Scientist: The target is thioredoxin from Alistipes, with this sequence: MKRLLLLTVAAAFVACGQKPAGNSVDSIRSSDGVEVLSFHAKKRCPTCIAIENLTREVVEADFAAQLADSSLVFRVVNISEEEALADKYEVTWSSLLVIRHRKGAERVTDLTESAFANARTNPEKFKAELRAAIRKQLDR

The starting minibinder is: DDAEREFEYFYYRFKRFARRRSRRGYRFAEFFYLQFRQYPNPRFRRRFVRNFRRFFLYFIRNA

Structure prediction before any mutation:
Amino acid sequence: MKRLLLLTVAAAFVACGQKPAGNSVDSIRSSDGVEVLSFHAKKRCPTCIAIENLTREVVEADFAAQLADSSLVFRVVNISEEEALADKYEVTWSSLLVIRHRKGAERVTDLTESAFANARTNPEKFKAELRAAIRKQLDR
Amino acid sequence: DDAEREFEYFYYRFKRFARRRSRRGYRFAEFFYLQFRQYPNPRFRRRFVRNFRRFFLYFIRNA
């Protein structure tokens, strides 16, 4: 059960559980938008480095406007320096996540396995999948 | 510990599955084995095994 982080993300809600949906609580909007997180471990492998570099290429080439207006943010995260963030998304090794933030809620698309499968041997397939995932999260 | 036993269960099966299907998959299994051995934290080790199982299942489905 990975509600740990979901429950802790809802730390504002966890208290004495209240179930009513609705946004009666003025939870100030987190910054809305899409966040692309490229996690890496302290010791890096060639595939992990390729994933990061290809991801940077995609976001800088195909989403420059969204980077400029901050509707898309790209972050490279060292797991050993950001353990709380890695815990939140249940990350253990190099990972690639595309996260839509909307009114405090999160939708996570995890591309880690396909990235490892394709980054070095079929990089255009990896980049196409990444573009599609980012566009889908931007449209929602 | 139970996490190590479960990891080795999937690790050896991943290597056997990948051996004649995906050299890259085989190397990933070896890489993750070395990574698992470097992290003694019990909570992290359990998460590692769960994520490794997901990775294995992905390769089975996409081989």
């Amino acid at each position: 059960m990975k509600r740990l982080l979901l429950l802790t993300v809802a730390a504002a809600f966890v208290a004495c559980g209240q179930k009513p949906a609705g946004n009666s609580v003025d939870s100030i909007r987190s910054s809305d938008g899409v966040e692309v997180l490229s996690f890496h471990a302290k010791k890096r492998c060639p595939t992990c480095i390729a994933i990061e570099n290809l991801t940077r290429e995609v976001v800088e080439a195909d989403f420059a406007a969204q980077l400029a207006d901050s509707s898309l943010v790209f972050r490279v995260v060292n797991i050993s320096e950001e353990e709380a963030l890695a815990d939140k998304y249940e990350v253990t090794w190099s990972s690639l996540l595309v996260i839509r933030h909307r009114k405090g809620a999160e939708r996570v698309t995890d591309l880690t396995e396909s990235a490892f499968a394709n980054a070095r041997t079929n990089p255009e397939k990896f980049k196409a999948e990444l573009r599609a995932a980012i566009r889908k999260q931007l449209d929602r | 510990d139970d996490a190590e036993r479960e990891f080795e269960y999937f690790y050896y099966r991943f290597k056997r599955f990948a051996r004649r299907r995906s050299r890259r998959g085989y190397r990933f299994a070896e890489f993750f084995y070395l990574q698992f051995r470097q992290y003694p934290n019990p909570r992290f080790r359990r998460r590692f095994v769960r994520n490794f199982r997901r990775f294995f299942l992905y390769f089975i489905r996409n081989a």

Colleague: Every structure and binding outcome here comes from prediction, and none has been measured.

Scientist: The first round changes the binder from R to L at position 24, in helix 2, and N to L at position 51, in helix 3. What happens?

Colleague: The pair comes out behind in the prediction, so the starting design remains the baseline. Neither version is placed on the target with any confidence, which leaves no contacts to explain the loss.

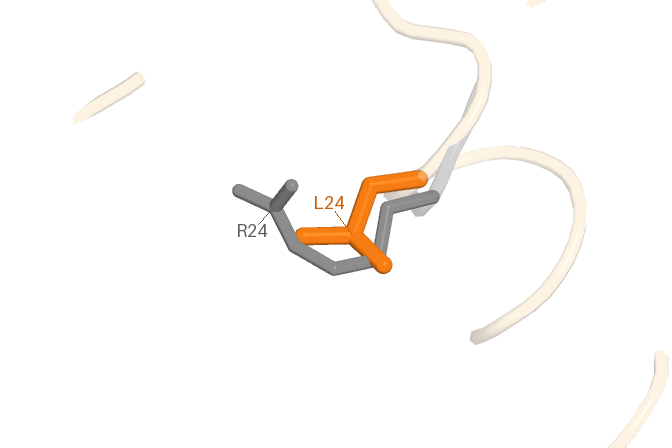
R to L at position 24, with the old binder laid onto the new pose; close-ups show old side chains in gray, new ones in orange and target residues in blue, though none is near enough to draw here. Dashes in these pictures mark polar contacts in a single prediction; the text goes by what most predictions agree on, which may be fewer bonds.

Scientist: What about F to L at position 32, in helix 2?

Colleague: That is a predicted gain, and it becomes the baseline. The binder now has a defined placement, with L32 against the target's W93. Leucine is still hydrophobic but smaller than phenylalanine, so it may fit more easily beside that large ring.

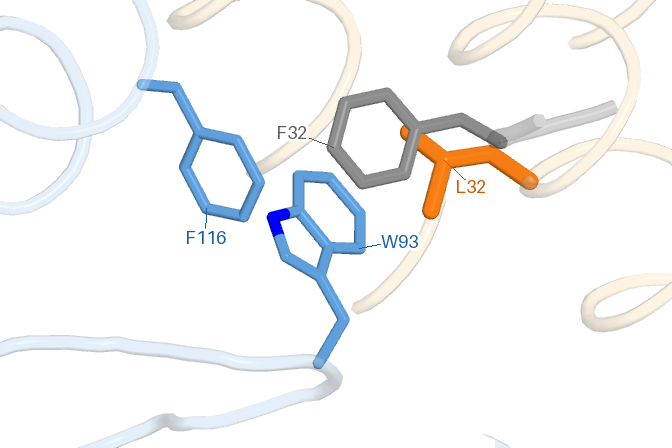
F to L at position 32, with target residues W93 and F116.

Scientist: And Y to F at position 58, in helix 3?

Colleague: The prediction is about level, so Y58 stays. Without the hydroxyl, the ring still meets the target's E113 but leaves S114. The binder's R54 also loses its salt bridges to target D110 and E113, yet these differences don't show in the outcome.

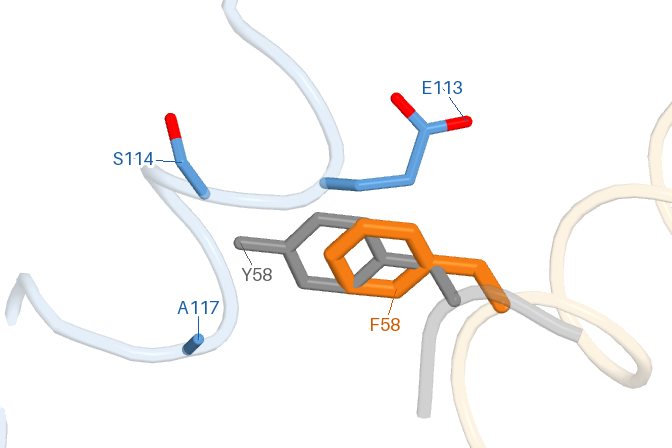
Y to F at position 58, with target residues E113, S114 and A117.

Scientist: How does F to I at position 28, in helix 2, fare?

Colleague: It comes out ahead in the prediction and is kept. F28 lies against the target's C45 and F116, while I28 keeps F116 and trades C45 for T47. The binder's F31 also reaches target R44, and its F55 reaches target W93. The compact, branched side chain may let its neighbours settle closer.

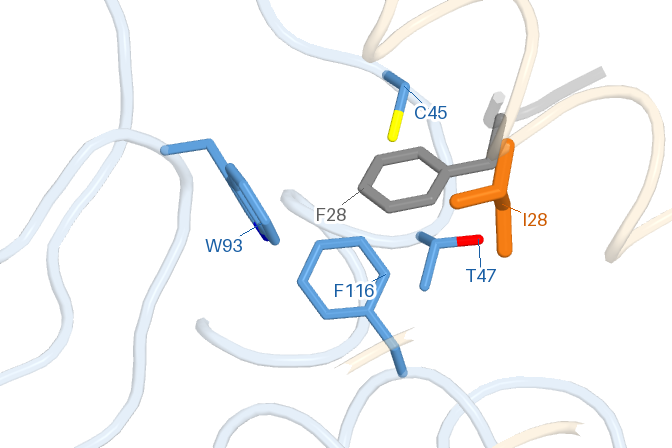
F to I at position 28, with target residues C45, T47, W93 and F116.

Scientist: Next is F to M at position 55, in helix 3.

Colleague: A predicted gain, and M55 joins the baseline. It keeps the target's E113 and F116 but gives up W93, which the binder's F7 now meets. Binder Y58 gains target A117, and binder F44 shifts from target T92 to D87, while binder F31 and R47 lose packing against target K43 and D87, respectively. Flexible methionine may follow this surface better than a rigid ring.

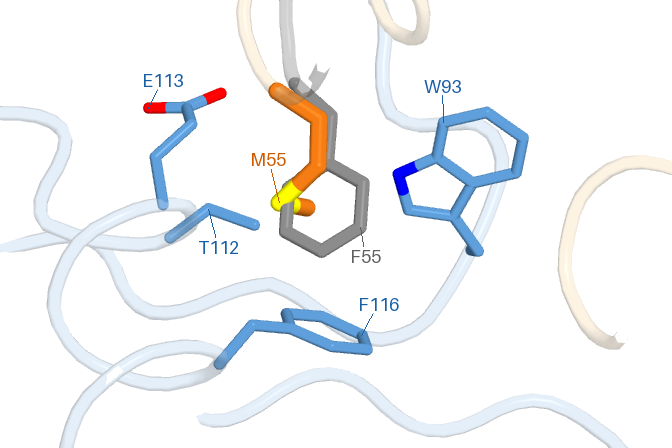
F to M at position 55, with target residues W93, T112, E113 and F116.

Scientist: This round combines Q to L at position 35 in helix 2, F to N at position 44 in a loop, and R to H at position 47 and F to S at position 48 in helix 3.

Colleague: The predicted loss is large, and none is kept. The binder no longer has a reliable placement. In the baseline, Q35 only grazes the target, but F44 rests on target D87, R47 forms a salt bridge with that aspartate, and F48 covers target T92 and W93. Removing charge and aromatic surface together may be too much, though no single mutation can be blamed.

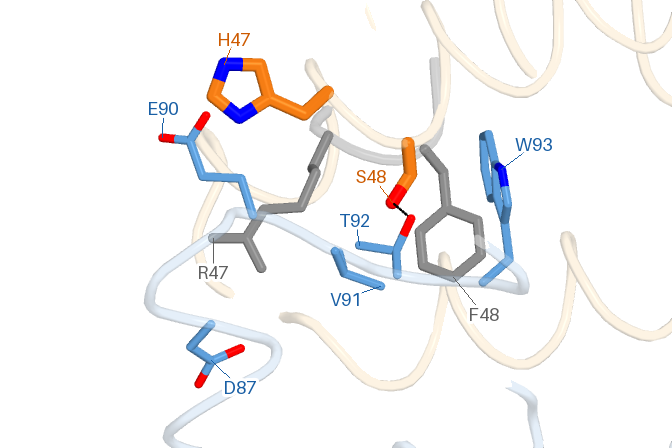
R to H at position 47 and F to S at position 48, with target residues D87, E90, T92 and W93.

Scientist: What does F to M at position 59, in helix 3, do?

Colleague: It falls far behind in the prediction, so F59 stays. The ring sits against the target's A117, which methionine merely brushes. Binder F7 also loses target W93 as binder M55 gains it, and binder F44 slips from target D87 to T92. A broad ring may cover the small alanine better than a slender chain can.

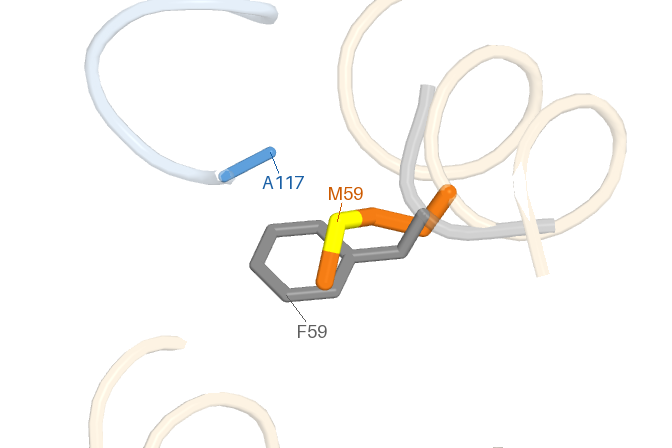
F to M at position 59, with target residue A117 and the old binder laid onto the new pose.

Scientist: And Y to F at position 58 on the present baseline?

Colleague: Essentially no predicted change, and tyrosine remains. Both rings contact the target's E113, S114 and A117, suggesting that the hydroxyl adds little.

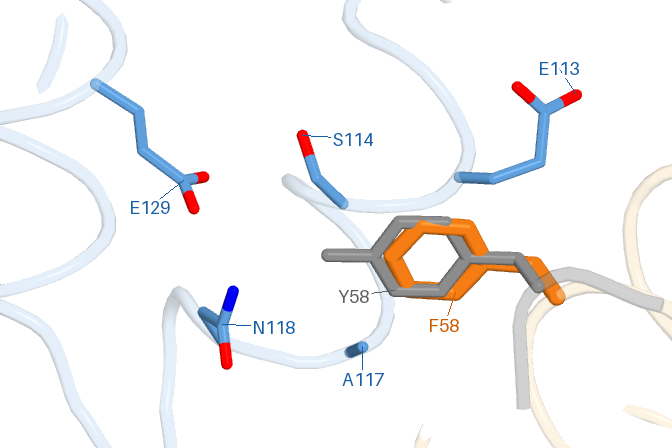
Y to F at position 58, with target residues including E113, S114, A117 and N118.

Scientist: Suppose L to A at position 32 comes with Y to L at position 58.

Colleague: That brings a large predicted loss, and the baseline stands. The binder's placement becomes uncertain. Both mutations shrink side chains that touch the target, L32 at W93 and Y58 at E113, S114 and A117. Lost packing is a plausible cause, but the two effects can't be separated.

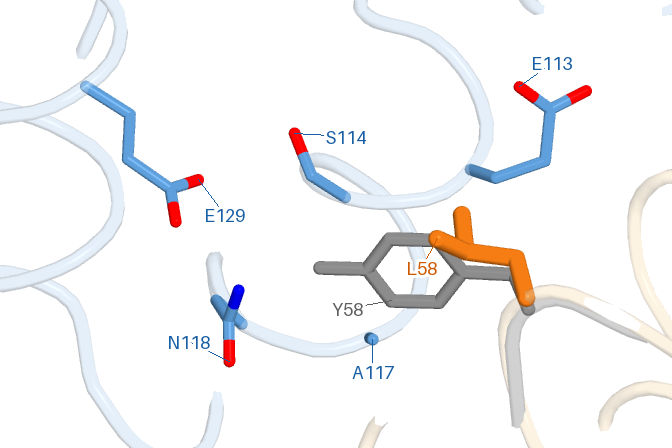
Y to L at position 58, laid onto the earlier design's pose, with target residues including E113, S114 and A117.

Scientist: What about F to I at position 44, in the loop, with F to A at position 48, in helix 3?

Colleague: Together they come out ahead in the prediction and are carried forward. I44 only skims the target's D87 and T92, whereas F44 rests on D87. A48 keeps the old ring's partners, target T92 and W93. Binder Y39 now meets target T92 and hydrogen-bonds to its backbone, and binder R47 adds packing against target D87. The smaller residues may make room for these contacts.

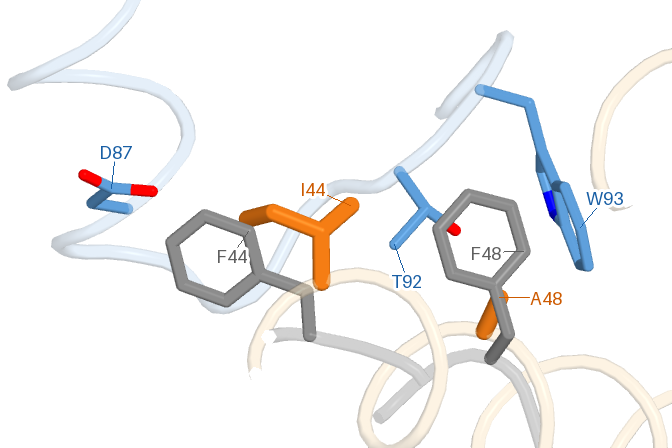
F to A at position 48 and F to I at position 44, with target residues D87, T92 and W93.

Scientist: Now helix 3 takes N to R at position 51, R to Y at position 54, M to L at position 55 and Y to W at position 58.

Colleague: This set lands far behind in the prediction and is dropped. No dependable binding arrangement emerges. The baseline's N51 hydrogen-bonds to target T92 and the backbone of E90, and its R54 pairs with target D110 and E113. A long arginine probably can't reproduce asparagine's geometry, and tyrosine lacks the positive charge. Altered packing around target E113 from the other two mutations may contribute as well.

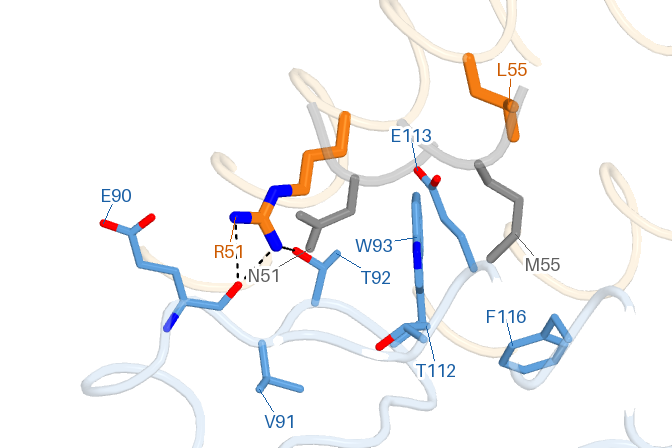
N to R at position 51 and M to L at position 55, with target residues including E90, T92, W93, E113 and F116.

Scientist: Then come F to Y at position 31 and L to E at position 34 in helix 2, with A to F at position 48 and F to Y at position 56 in helix 3.

Colleague: The result is a predicted gain, and all four enter the baseline. Where F31 touches only the target's C45, Y31 lies against R44, C45 and C48 and hydrogen-bonds to the backbone of K43. Binder E34 grazes target K43, F48 keeps target T92 and W93, and position 56 still makes no lasting contact. Binder Y39 loses target T92, and R47 loses its packing on target D87. Tyrosine's ring and hydroxyl seem well suited to the target's K43 to C45 loop, but the credit belongs to the group.

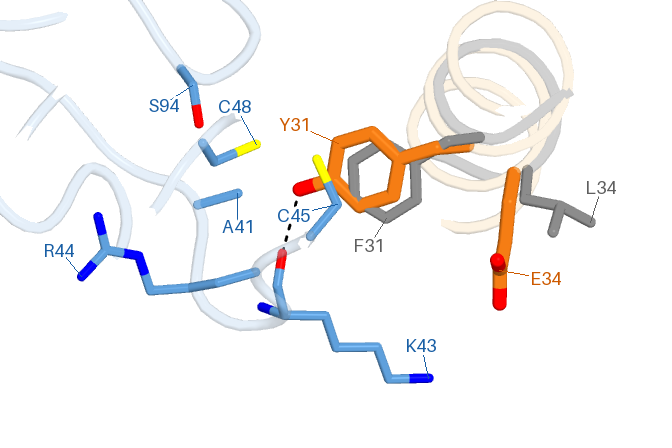
F to Y at position 31 and L to E at position 34, with target residues including K43, R44, C45 and C48.

Scientist: How about R to Q at position 24 and Q to R at position 38, both in helix 2?

Colleague: They roughly tie with the baseline in the prediction and aren't adopted. R24 sits against the target's R120, positive beside positive. Q24 instead hydrogen-bonds to target T47 and the backbone of F116, and touches T121. But R38 puts a new positive charge near target K43, so the effects may cancel.

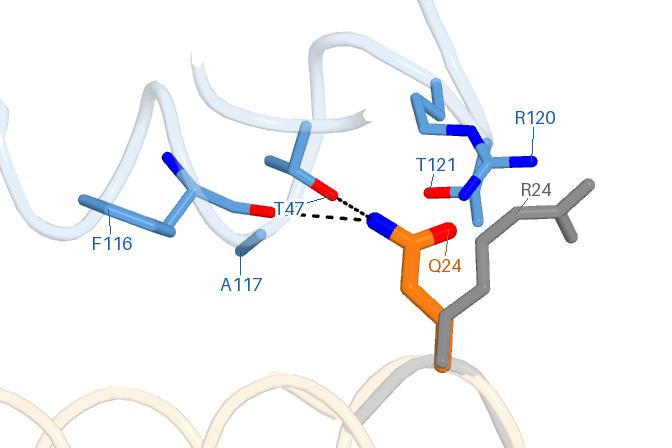
R to Q at position 24, with target residues T47, F116, R120 and T121.

Scientist: What happens with R to G at position 47, in helix 3?

Colleague: It comes out behind in the prediction, so arginine stays. The salt bridge to the target's D87 and the packing on E90 and T92 dwindle to a faint touch on T92. Binder Y31 also loses target R44. The missing side chain probably matters, and glycine may loosen the helix too.

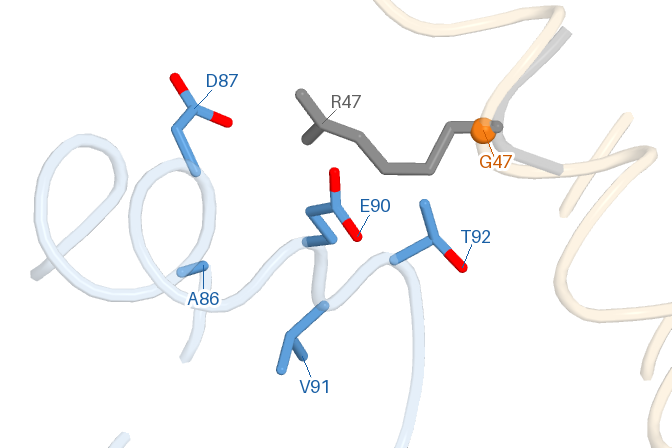
R to G at position 47, with target residues including D87, E90 and T92.

Scientist: Take R to E at position 24 together with, in helix 3, R to F at position 47, L to E at position 57 and Y to F at position 58.

Colleague: A large predicted loss leaves the baseline unchanged. The variant finds no convincing position on the target. L57 has no lasting contact to lose, and F58 alone makes little difference in earlier rounds. Losing R47's salt bridge to target D87 is therefore a reasonable suspect, though this round doesn't isolate it.

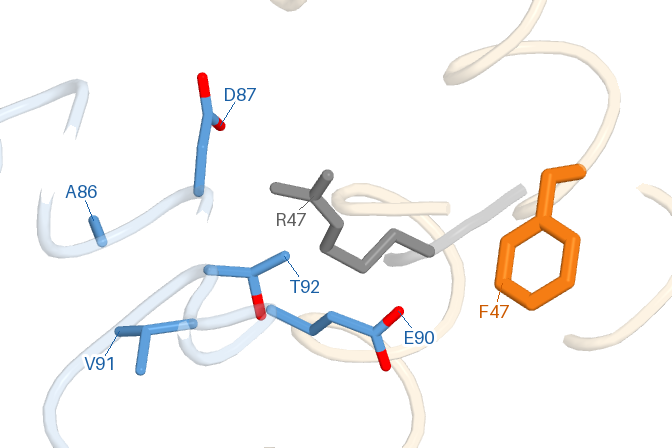
R to F at position 47, laid onto the earlier design's pose, with target residues including D87, E90 and T92.

Scientist: What of E to L at position 8 in helix 1, Q to L at position 35 in helix 2, Y to I at position 39 in the loop and Y to K at position 56 in helix 3?

Colleague: They come out far behind in the prediction and are discarded. The binder can't be placed reliably, and the contacts don't explain why: Q35 only brushes the target's A41, K43 and W93, and the others make no consistent contact. The binder's own fold might be affected.

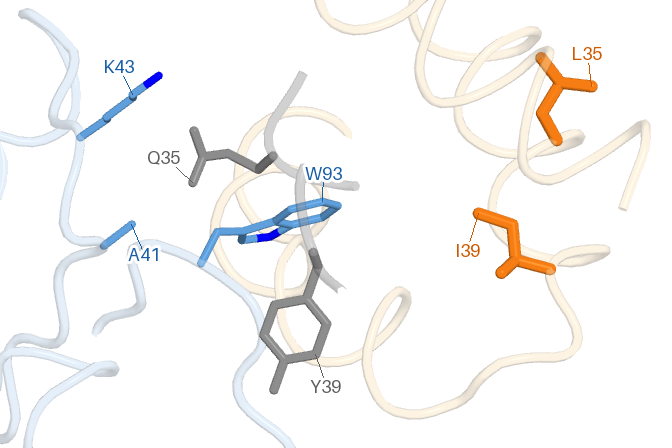
Q to L at position 35 and Y to I at position 39, laid onto the earlier design's pose, with target residues A41, K43 and W93.

Scientist: And R to L at position 54, in helix 3, by itself?

Colleague: The predicted loss is large, and R54 is retained. Leucine can't replace the salt bridges to the target's D110 and E113, and the binder's placement turns uncertain. Since this mutation stands alone, it suggests that the acidic patch needs a positive partner.

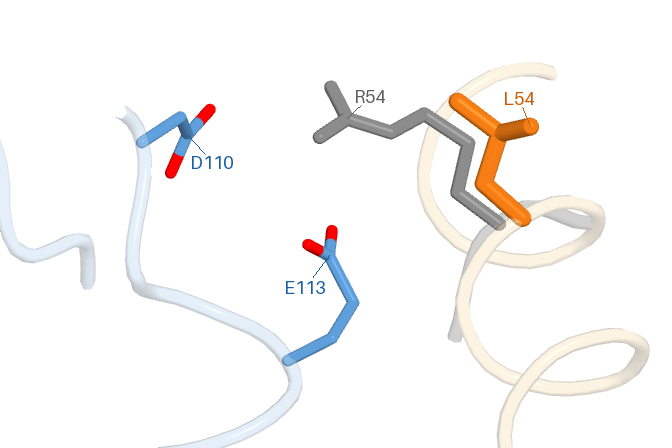
R to L at position 54, laid onto the earlier design's pose, with target residues D110 and E113.

Scientist: Another round has A to V at position 3 in helix 1, R to E at position 24, L to F at position 32 and Y to F at position 58.

Colleague: That combination falls behind in the prediction and isn't kept. E24 replaces the like-charge pairing with a salt bridge to the target's R120 and hydrogen-bonds to T47, while binder R47 gains a hydrogen bond to the backbone of target V91. However, binder R27 now approaches target R120, and Y31 loses target R44. Positions 32 and 58 keep their partners, and position 3 has none. The bulkier F32 may be a cost, as the second round suggests, but the contacts don't settle it.

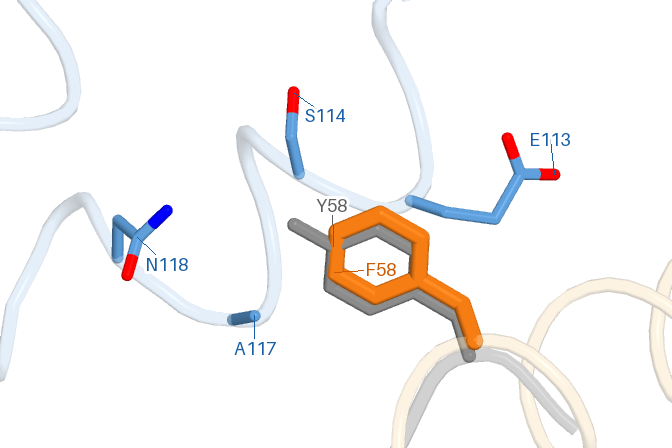
Y to F at position 58, with target residues E113, S114, A117 and N118.

Scientist: What about M to F at position 55?

Colleague: It comes out far behind in the prediction, so methionine stays. Either residue meets the target's E113 and F116, and binder I28 gains target T47, but binder F59 loses target A117. The rigid ring may nudge that end of helix 3 away, consistent with the earlier predicted gain from the reverse mutation.

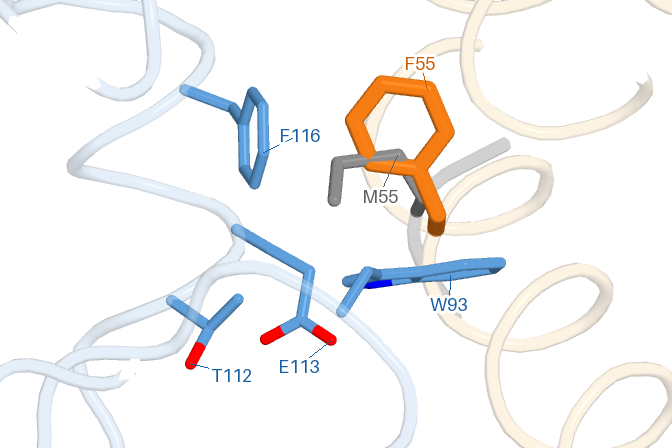
M to F at position 55, with target residues W93, T112, E113 and F116.

Scientist: Which design is best overall?

Colleague: The baseline set in round twelve, which is far ahead of the start in the prediction and has a confidently modelled interface. It carries I28, Y31, L32, E34, I44, M55 and Y56, with position 48 back at phenylalanine. Its sequence is: DDAEREFEYFYYRFKRFARRRSRRGYRIAEYLYEQFRQYPNPRIRRRFVRNFRRMYLYFIRNA

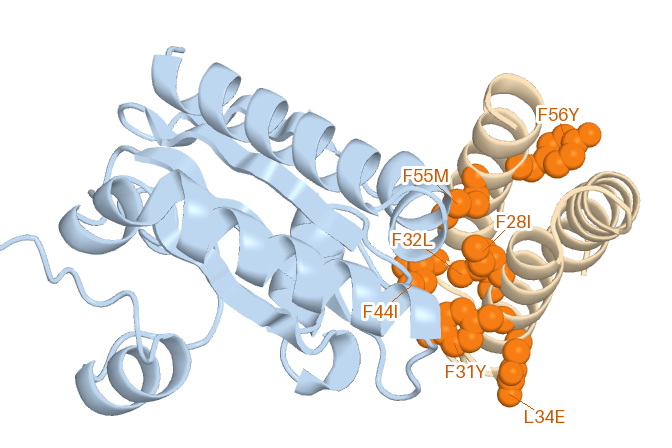
The whole final complex, with the target in pale blue, the binder in pale orange and side chains that differ from the start as orange spheres.

Scientist: So what does this target want from a binder?

Colleague: The predictions favor hydrophobic cover over the target's W93 and F116, with I28, L32 and M55 each preferred to phenylalanine. Rings still have their places: binder F7, F48 and F52 meet target W93, Y or F serves at position 58, and F59 does far better than methionine at target A117. Binder Y31 offers packing and a hydrogen bond at the target's K43 to C45 loop, although its benefit is never isolated.

Around that centre, they favor positive side chains facing the target's acids: above all binder R54 at target D110 and E113, then R47 at target D87. Binder R43 and R50 add salt bridges to target D87 and E90, and the short, polar N51 supplies hydrogen bonds. The predictions argue against removing the arginine at 47 or 54, putting phenylalanine at 55, shrinking 32 and 58 together, or assuming that residues with little target contact are free to change.